Student: The target is 7,8-dihydroneopterin aldolase: MSDTVLIKDLLIRGIIGIHDWEREKKQDILINVQMEADLQPAGQSDDFNDAVDYRAVAKAIISLVETSEFFLVEKMAEEIAAICLQNPKVDVARVRVEKPGAVRFSRSVGVEVERRRG

The starting nanobody, numbered sequentially along its chain, is: EVQLVESGGGLVQPGGSLRLSCAASDYTSKIFAFGWYRQAPGKGREFVAAIIVGDVTFYADSVKGRFTISRDNSKNTVYLQMNSLRAEDTAVYYCAARRRGSAEYDYWGQGTQVTVSS

Structure prediction before any mutation:
């Protein structure tokens, strides 16, 4: 029972996968993030300094994905979780990374990981 | 391997400013984050600031608005501009680096002493 900050359906073009064509060509990568943090201070104060800066987190995720050439969605998910947890207000990061249309007849395939501070 | 050397520490009066530098010997694109940590006598090592992919920055609440982390890739150097210094900022300041894919900061400098007298 924890408050969460959401980044929903962040869609970025990037290099991901083990096949030769995947190394040469960007594809859609769909990212969903849930960050557990205590949101009550920001909710009481209405002061941005008390909030999780989700725009900063999203900016870092976009930069990571656009400049990376990971082989595995698992590794990308680990790195995105690390970005979230670099924010000292975030206690738990849940990250889902999907490749839309990567498998015939499926909408997407991917992984979801949960990582916590400490 | 990345080697980190801090400089710029010293004695300063309350309200004063210092700029710490961290020279990195192997400033490659494989570095995920640079960070500054500090340790006051008798206390554990405390997070101060980080600069990660996309030049996104995070700060501890205790230094936000007073300290600014930055980097200059052409000089392979990370900086911490410390303004409005207080006695409570007295500590040994460590530069740290974290490789992509690492769960923790792997590389640490030897530290530089900052003393705010009064």
């Amino acid at each position: 029972m924890s408050d969460t900050v959401l980044i929903k359906d962040l869609l970025i073009r990037g290099i991901i996968g083990i096949h030769d064509w995947e190394r040469e060509k960007k594809q859609d990568i769909l990212i969903n993030v849930q960050m557990e943090a205590d949101l009550q201070p920001a909710g009481q104060s209405d002061d941005f300094n008390d909030a999780v800066d989700y725009r900063a987190v999203a900016k870092a995720i976009i930069s990571l994905v656009e400049t990376s050439e990971f082989f595995l969605v698992e590794k990308m998910a680990e790195e995105i979780a690390a970005i979230c947890l670099q924010n000292p207000k975030v206690d738990v990061a849940r990250v889902r990374v999907e490749k839309p249309g990567a498998v015939r007849f499926s909408r997407s395939v991917g992984v979801e990981v949960e990582r916590r501070r400490g | 391997e990345v080697q980190l050397v801090e400089s710029g520490g010293g004695l300063v009066q309350p309200g004063g400013s210092l700029r710490l530098s961290c020279a990195a010997s192997d400033y490659t694109s494989k570095i995920f984050a640079f960070g500054w940590y500090r340790q006051a006598p008798g206390k554990g090592r405390e997070f101060v600031a980080a600069i990660i992919v996309g030049d996104v920055t995070f700060y501890a609440d205790s230094v936000k608005g007073r300290f600014t982390i930055s980097r200059d890739n052409s000089k392979n150097t990370v900086y911490l501009q410390m303004n409005s210094l207080r006695a409570e900022d007295t500590a040994v300041y460590y530069c740290a680096a974290r490789r992509r894919g690492s769960a923790e900061y792997d590389y640490w400098g030897q530290g530089t002493q900052v003393t705010v007298s009064s």

Tutor: Every structure and outcome here comes from computational prediction rather than measurement.

Student: True or false: relative to the starting template, the binder substitution F58G would favor binding.

Tutor: False; it is predicted to disfavor binding. In the binder's CDR2, F58 rests against target V57, Q86 and N87. With glycine, the nanobody adopts a different pose, where G58 only grazes target L11. The ring probably helps hold the binder in place, and the template keeps it.

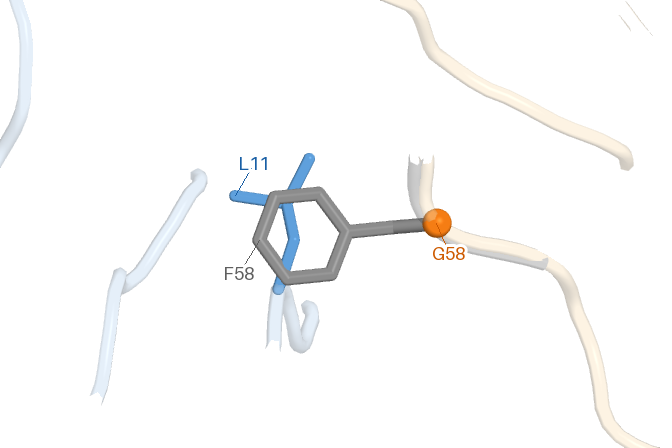
F58G near target L11, with the old binder laid onto the new pose, the old side chain in gray, the new residue in orange and the target in blue. Only one of the repeated predictions is pictured each time, with dashes for its possible hydrogen bonds; only those that persist from model to model count as bonds in the text.

Student: Determine whether binding rises after V53L with F58N.

Tutor: No, predicted binding falls sharply, so neither is kept. Binder V53 sits against the target's helical A60, S63 and L64, but the variant cannot be placed reliably. Leucine adds bulk there, while asparagine replaces the F58 ring with a small polar amide. Either could be responsible.

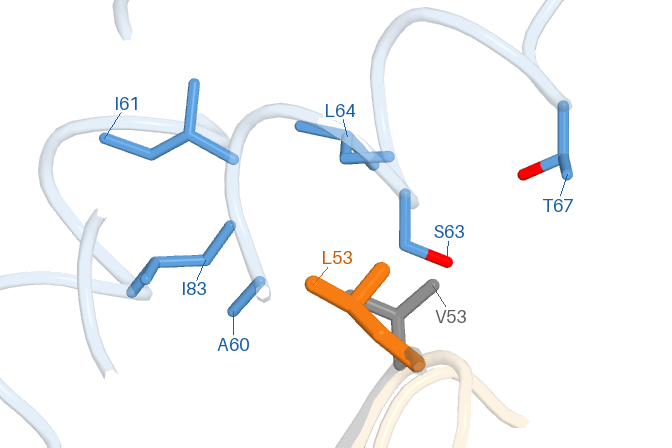
V53L, laid onto the earlier pose, with target A60, S63, L64 and neighbors.

Student: Do A50Y and R98H confer improved recognition of the target?

Tutor: No, modelled recognition worsens greatly, and the template stands. Binder A50 lies against target Q86, while R98 in CDR3 brushes target A82 and Q86. No dependable complex emerges with the pair. Tyrosine may be too large for alanine's space, though the trial does not separate that from the histidine's effect.

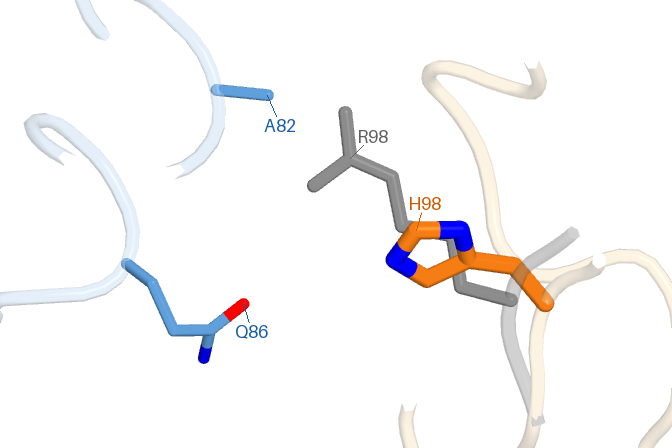
R98H, laid onto the earlier pose, with target A82 and Q86.

Student: True or false: relative to the template, I52V with Y105P would favor binding.

Tutor: False; the pair is expected to disfavor binding strongly and is dropped. Binder I52 meets target A60 and I83, and binder Y105 hydrogen-bonds to target Q86. The variant's placement is uncertain. Valine has less reach, and proline lacks tyrosine's hydroxyl and constrains the backbone, so both could contribute.

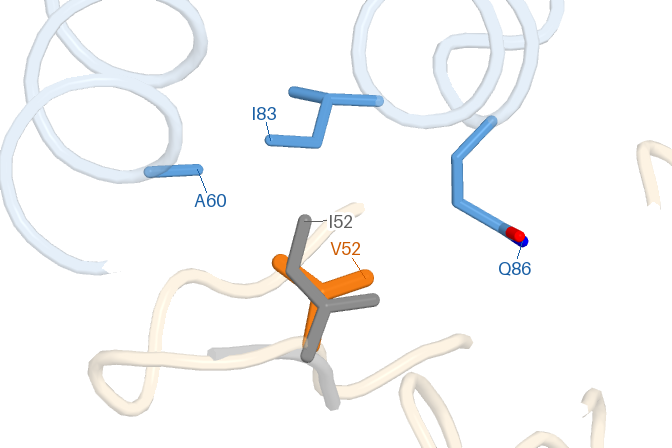
I52V with target A60, I83 and Q86.

Student: Does binding rise after A103L?

Tutor: No, predicted binding stays about flat. A103 in CDR3 has no consistent contact with the target. Leucine just reaches target E78 and A82, while binder F32 loses its contact with A82. The small gain and the loss may offset each other, and the template is unchanged.

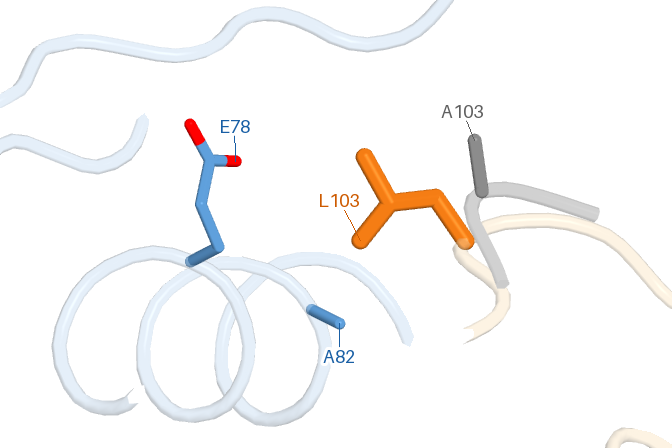
A103L with target E78 and A82.

Student: Does G101L confer improved recognition?

Tutor: No, predicted recognition is far worse, so glycine stays. The backbone of G101 in CDR3 hydrogen-bonds to target K75 and E79, whereas the leucine variant finds no convincing fit. Glycine may permit a close approach or a loop shape that a bulky side chain prevents.

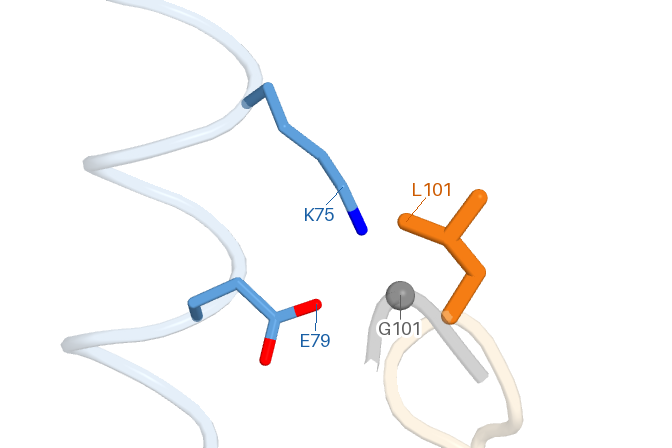
G101L with target K75 and E79.

Student: True or false: S102L together with A103L would favor binding.

Tutor: True; predicted binding improves, and this becomes the template. Binder position 102 trades a faint contact with target E79 for one with A82. Binder L103 now settles against A82, whose small nonpolar side chain suits leucine, and binder R98 gains a hydrogen bond to target Q86. Since A103L alone makes little difference, the gain seems to need S102L, either by itself or in combination.

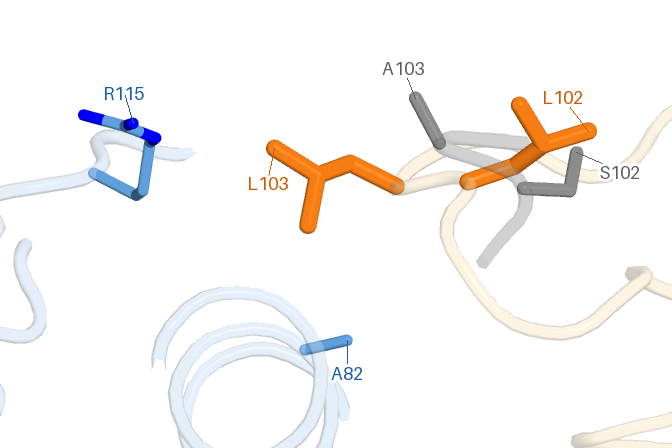
S102L and A103L with target A82 and R115.

Student: Determine whether binding rises after G101D and Y105H.

Tutor: No, computed binding falls steeply, and neither carries forward. In the template, the G101 backbone hydrogen-bonds to target E79, and Y105 to target Q86. The variant has no trustworthy pose. Aspartate might be repelled by E79, and the shorter histidine might fail to reach Q86.

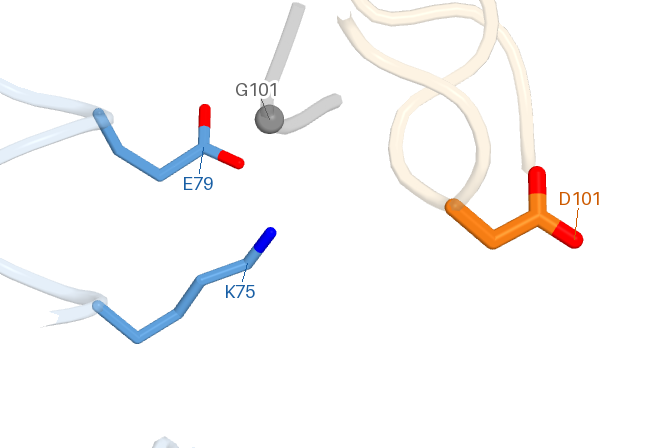
G101D, laid onto the earlier pose, with target K75 and E79.

Student: Does G54D improve recognition of the target?

Tutor: No, recognition is predicted to worsen greatly, and the template keeps glycine. G54 in CDR2 only skims target K59 and S63, yet with aspartate the binder cannot be positioned with confidence. Those light contacts do not explain so large a loss, especially with a lysine nearby. Perhaps the loop needs glycine's backbone freedom.

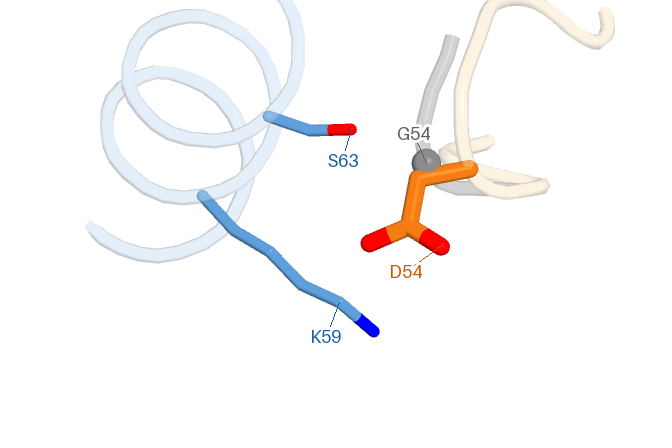
G54D with target K59 and S63.

Student: True or false: V56I with F58L would favor binding.

Tutor: False; the prediction strongly disfavors the pair, and it is set aside. Binder V56 nestles against target A56, K59 and A60, and binder F58 covers target V57, Q86 and N87. Although both replacements are hydrophobic, no reliable arrangement results. Shape evidently may matter here: isoleucine could crowd the helix, or leucine could be a poor stand-in for a flat ring.

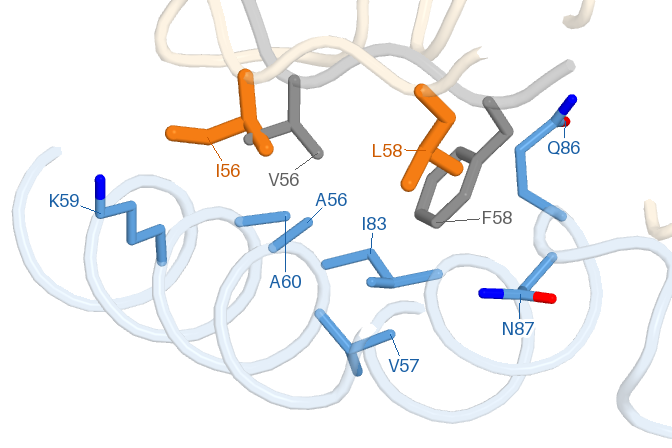
V56I and F58L with target A56, V57, K59, A60, I83, Q86 and N87.

Student: Does binding rise after V56T and R100E?

Tutor: No, predicted binding falls, leaving the template as it is. Binder T56 keeps valine's contacts with target A56 and A60 but loses K59. Binder R100 lies against target E79, whereas E100 only grazes K75 and E79, plausibly because the acids repel. Binder F32 also swaps target I83 for F70, and binder K64 loses a hydrogen bond to the backbone of target N49. The blame cannot be assigned to one substitution.

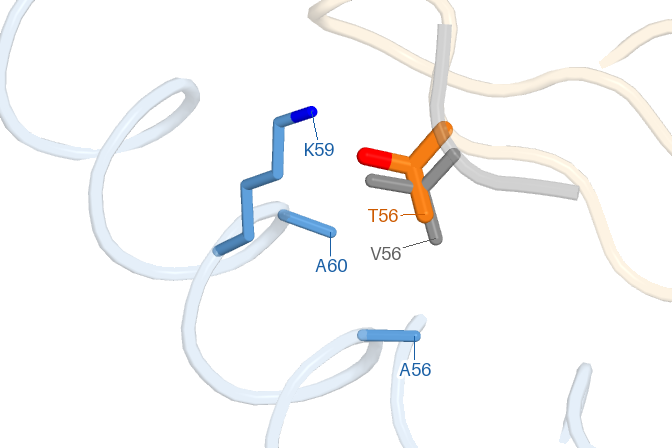
V56T with target A56, K59 and A60.

Student: Do S29D and R98L confer improved recognition?

Tutor: Yes, modelled recognition improves greatly, and both enter the template. Position 29 in CDR1 has no steady target contact before or after. Binder L98 gives up arginine's hydrogen bond to target Q86 and merely brushes it, and binder A50 loses its Q86 contact. However, binder F58 now reaches target A56, and binder R100 forms a salt bridge with target E79. The loops may be settling more favorably, but neither substitution can be credited alone.

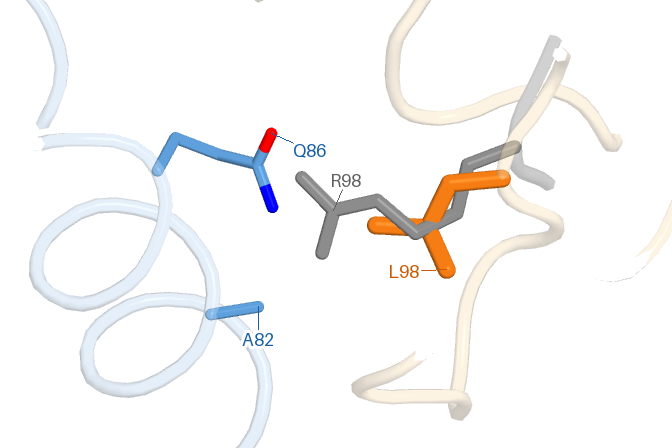
R98L with target A82 and Q86.

Student: True or false: relative to this template, F32L would favor binding.

Tutor: True; binding is predicted to improve, and L32 joins the template. F32 in CDR1 contacts target E79, A82 and I83, while leucine retains just the nonpolar A82 and I83. Elsewhere, binder V53 loses target I83 and binder L103 loses target L85. A smaller side chain may fit this helix better, but the contacts alone do not explain the gain.

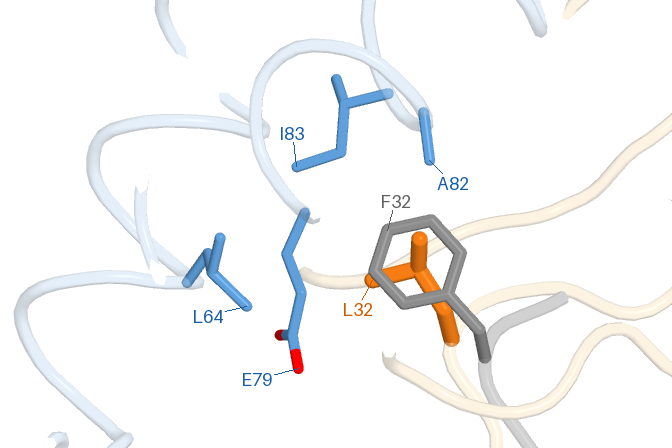
F32L with target L64, E79, A82 and I83.

Student: Determine whether binding rises after V53F.

Tutor: No, computed binding stays roughly level, so valine remains. Binder V53 touches target A60, S63 and L64, and phenylalanine keeps S63 and L64 without A60. The site seems to tolerate a larger hydrophobic group, which suggests that F58N is the likelier culprit in the earlier trial with V53L.

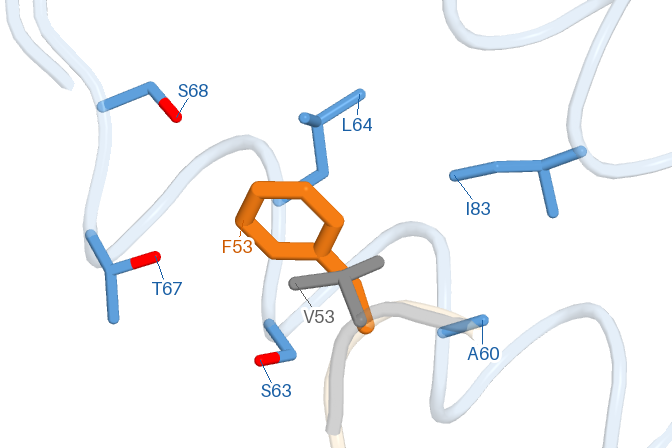
V53F with target A60, S63, L64 and neighbors.

Student: Does Y105L confer improved recognition?

Tutor: No, predicted recognition becomes far worse, and tyrosine stays. Binder Y105 both leans on target Q86 and hydrogen-bonds to it, while leucine makes no lasting target contact. Binder V53 regains target I83, and the G101 backbone bonds to target E79, but these do not compensate. The ring, its hydroxyl or both appear important.

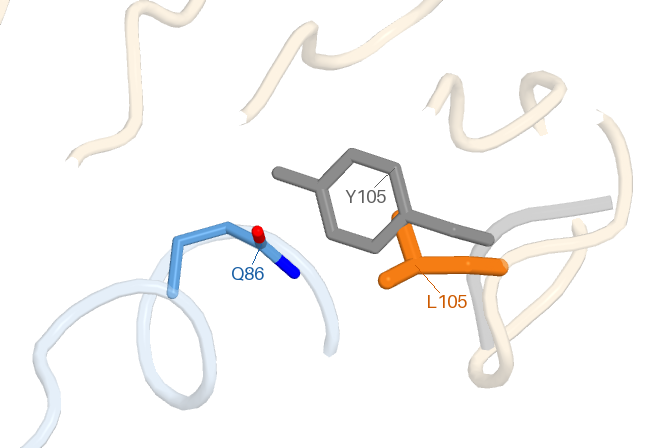
Y105L with target Q86.

Student: True or false: L32Y with F58Q would favor binding.

Tutor: False; binding is expected to suffer greatly, and neither is kept. Binder L32 fits against target A82 and I83, and F58 spans target A56, V57, Q86, N87 and P88. The variant has no well-defined placement. Tyrosine brings bulk and a hydroxyl to a nonpolar patch, while glutamine removes a broad aromatic surface, and either could hurt.

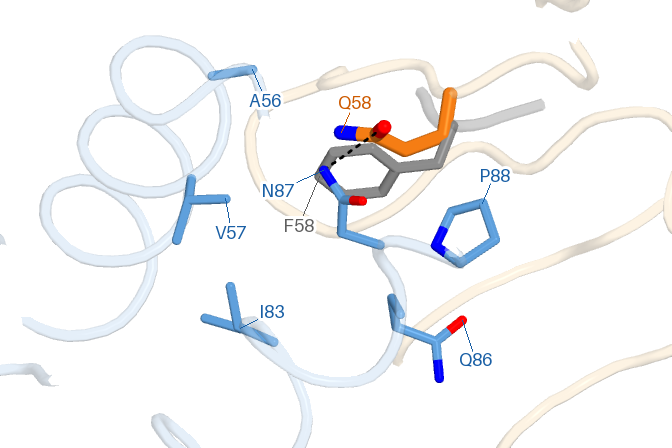
F58Q with target A56, V57, I83, Q86, N87 and P88.

Student: Which design is best overall?

Tutor: It is the template carrying S29D, F32L, R98L, S102L and A103L, which is predicted to bind far better than the start and has a confidently modelled interface: EVQLVESGGGLVQPGGSLRLSCAASDYTDKILAFGWYRQAPGKGREFVAAIIVGDVTFYADSVKGRFTISRDNSKNTVYLQMNSLRAEDTAVYYCAALRRGLLEYDYWGQGTQVTVSS

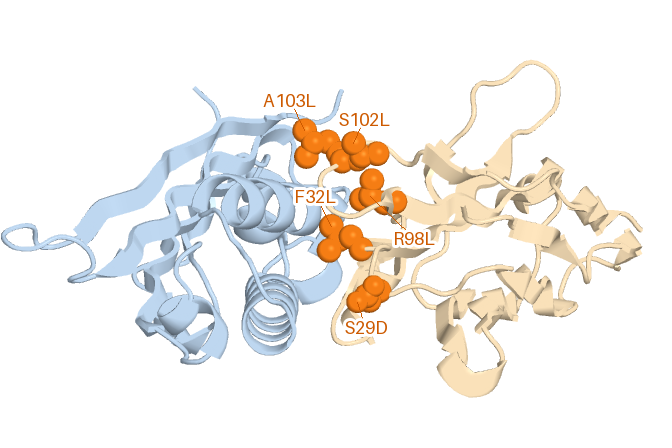
The final complex, with the target in pale blue, the binder in pale orange and side chains that differ from the start as orange spheres.

Student: What does this target want from a binder?

Tutor: The predictions favor well-fitted hydrophobic side chains along the target's helices. Binder I52, V53 and V56 surround target A60, L32 meets target A82 and I83, and L103 meets target A82 and R115. They also favor aromatic residues at target Q86, with binder F58 covering the surrounding surface and Y105 supplying a hydrogen bond. Framework F47 rests on target P88, while salt bridges join binder D61 to target K89 and binder R100 to target E79. Binder D29 with L98, and L102 with L103, are supported as pairs.

The predictions argue against stripping the ring from binder F58 or Y105, and against replacing glycine with aspartate at 54 or leucine at 101. More tentatively, since the evidence comes from paired substitutions, they disfavor a bulky residue at binder position 50 and acidic side chains facing target E79.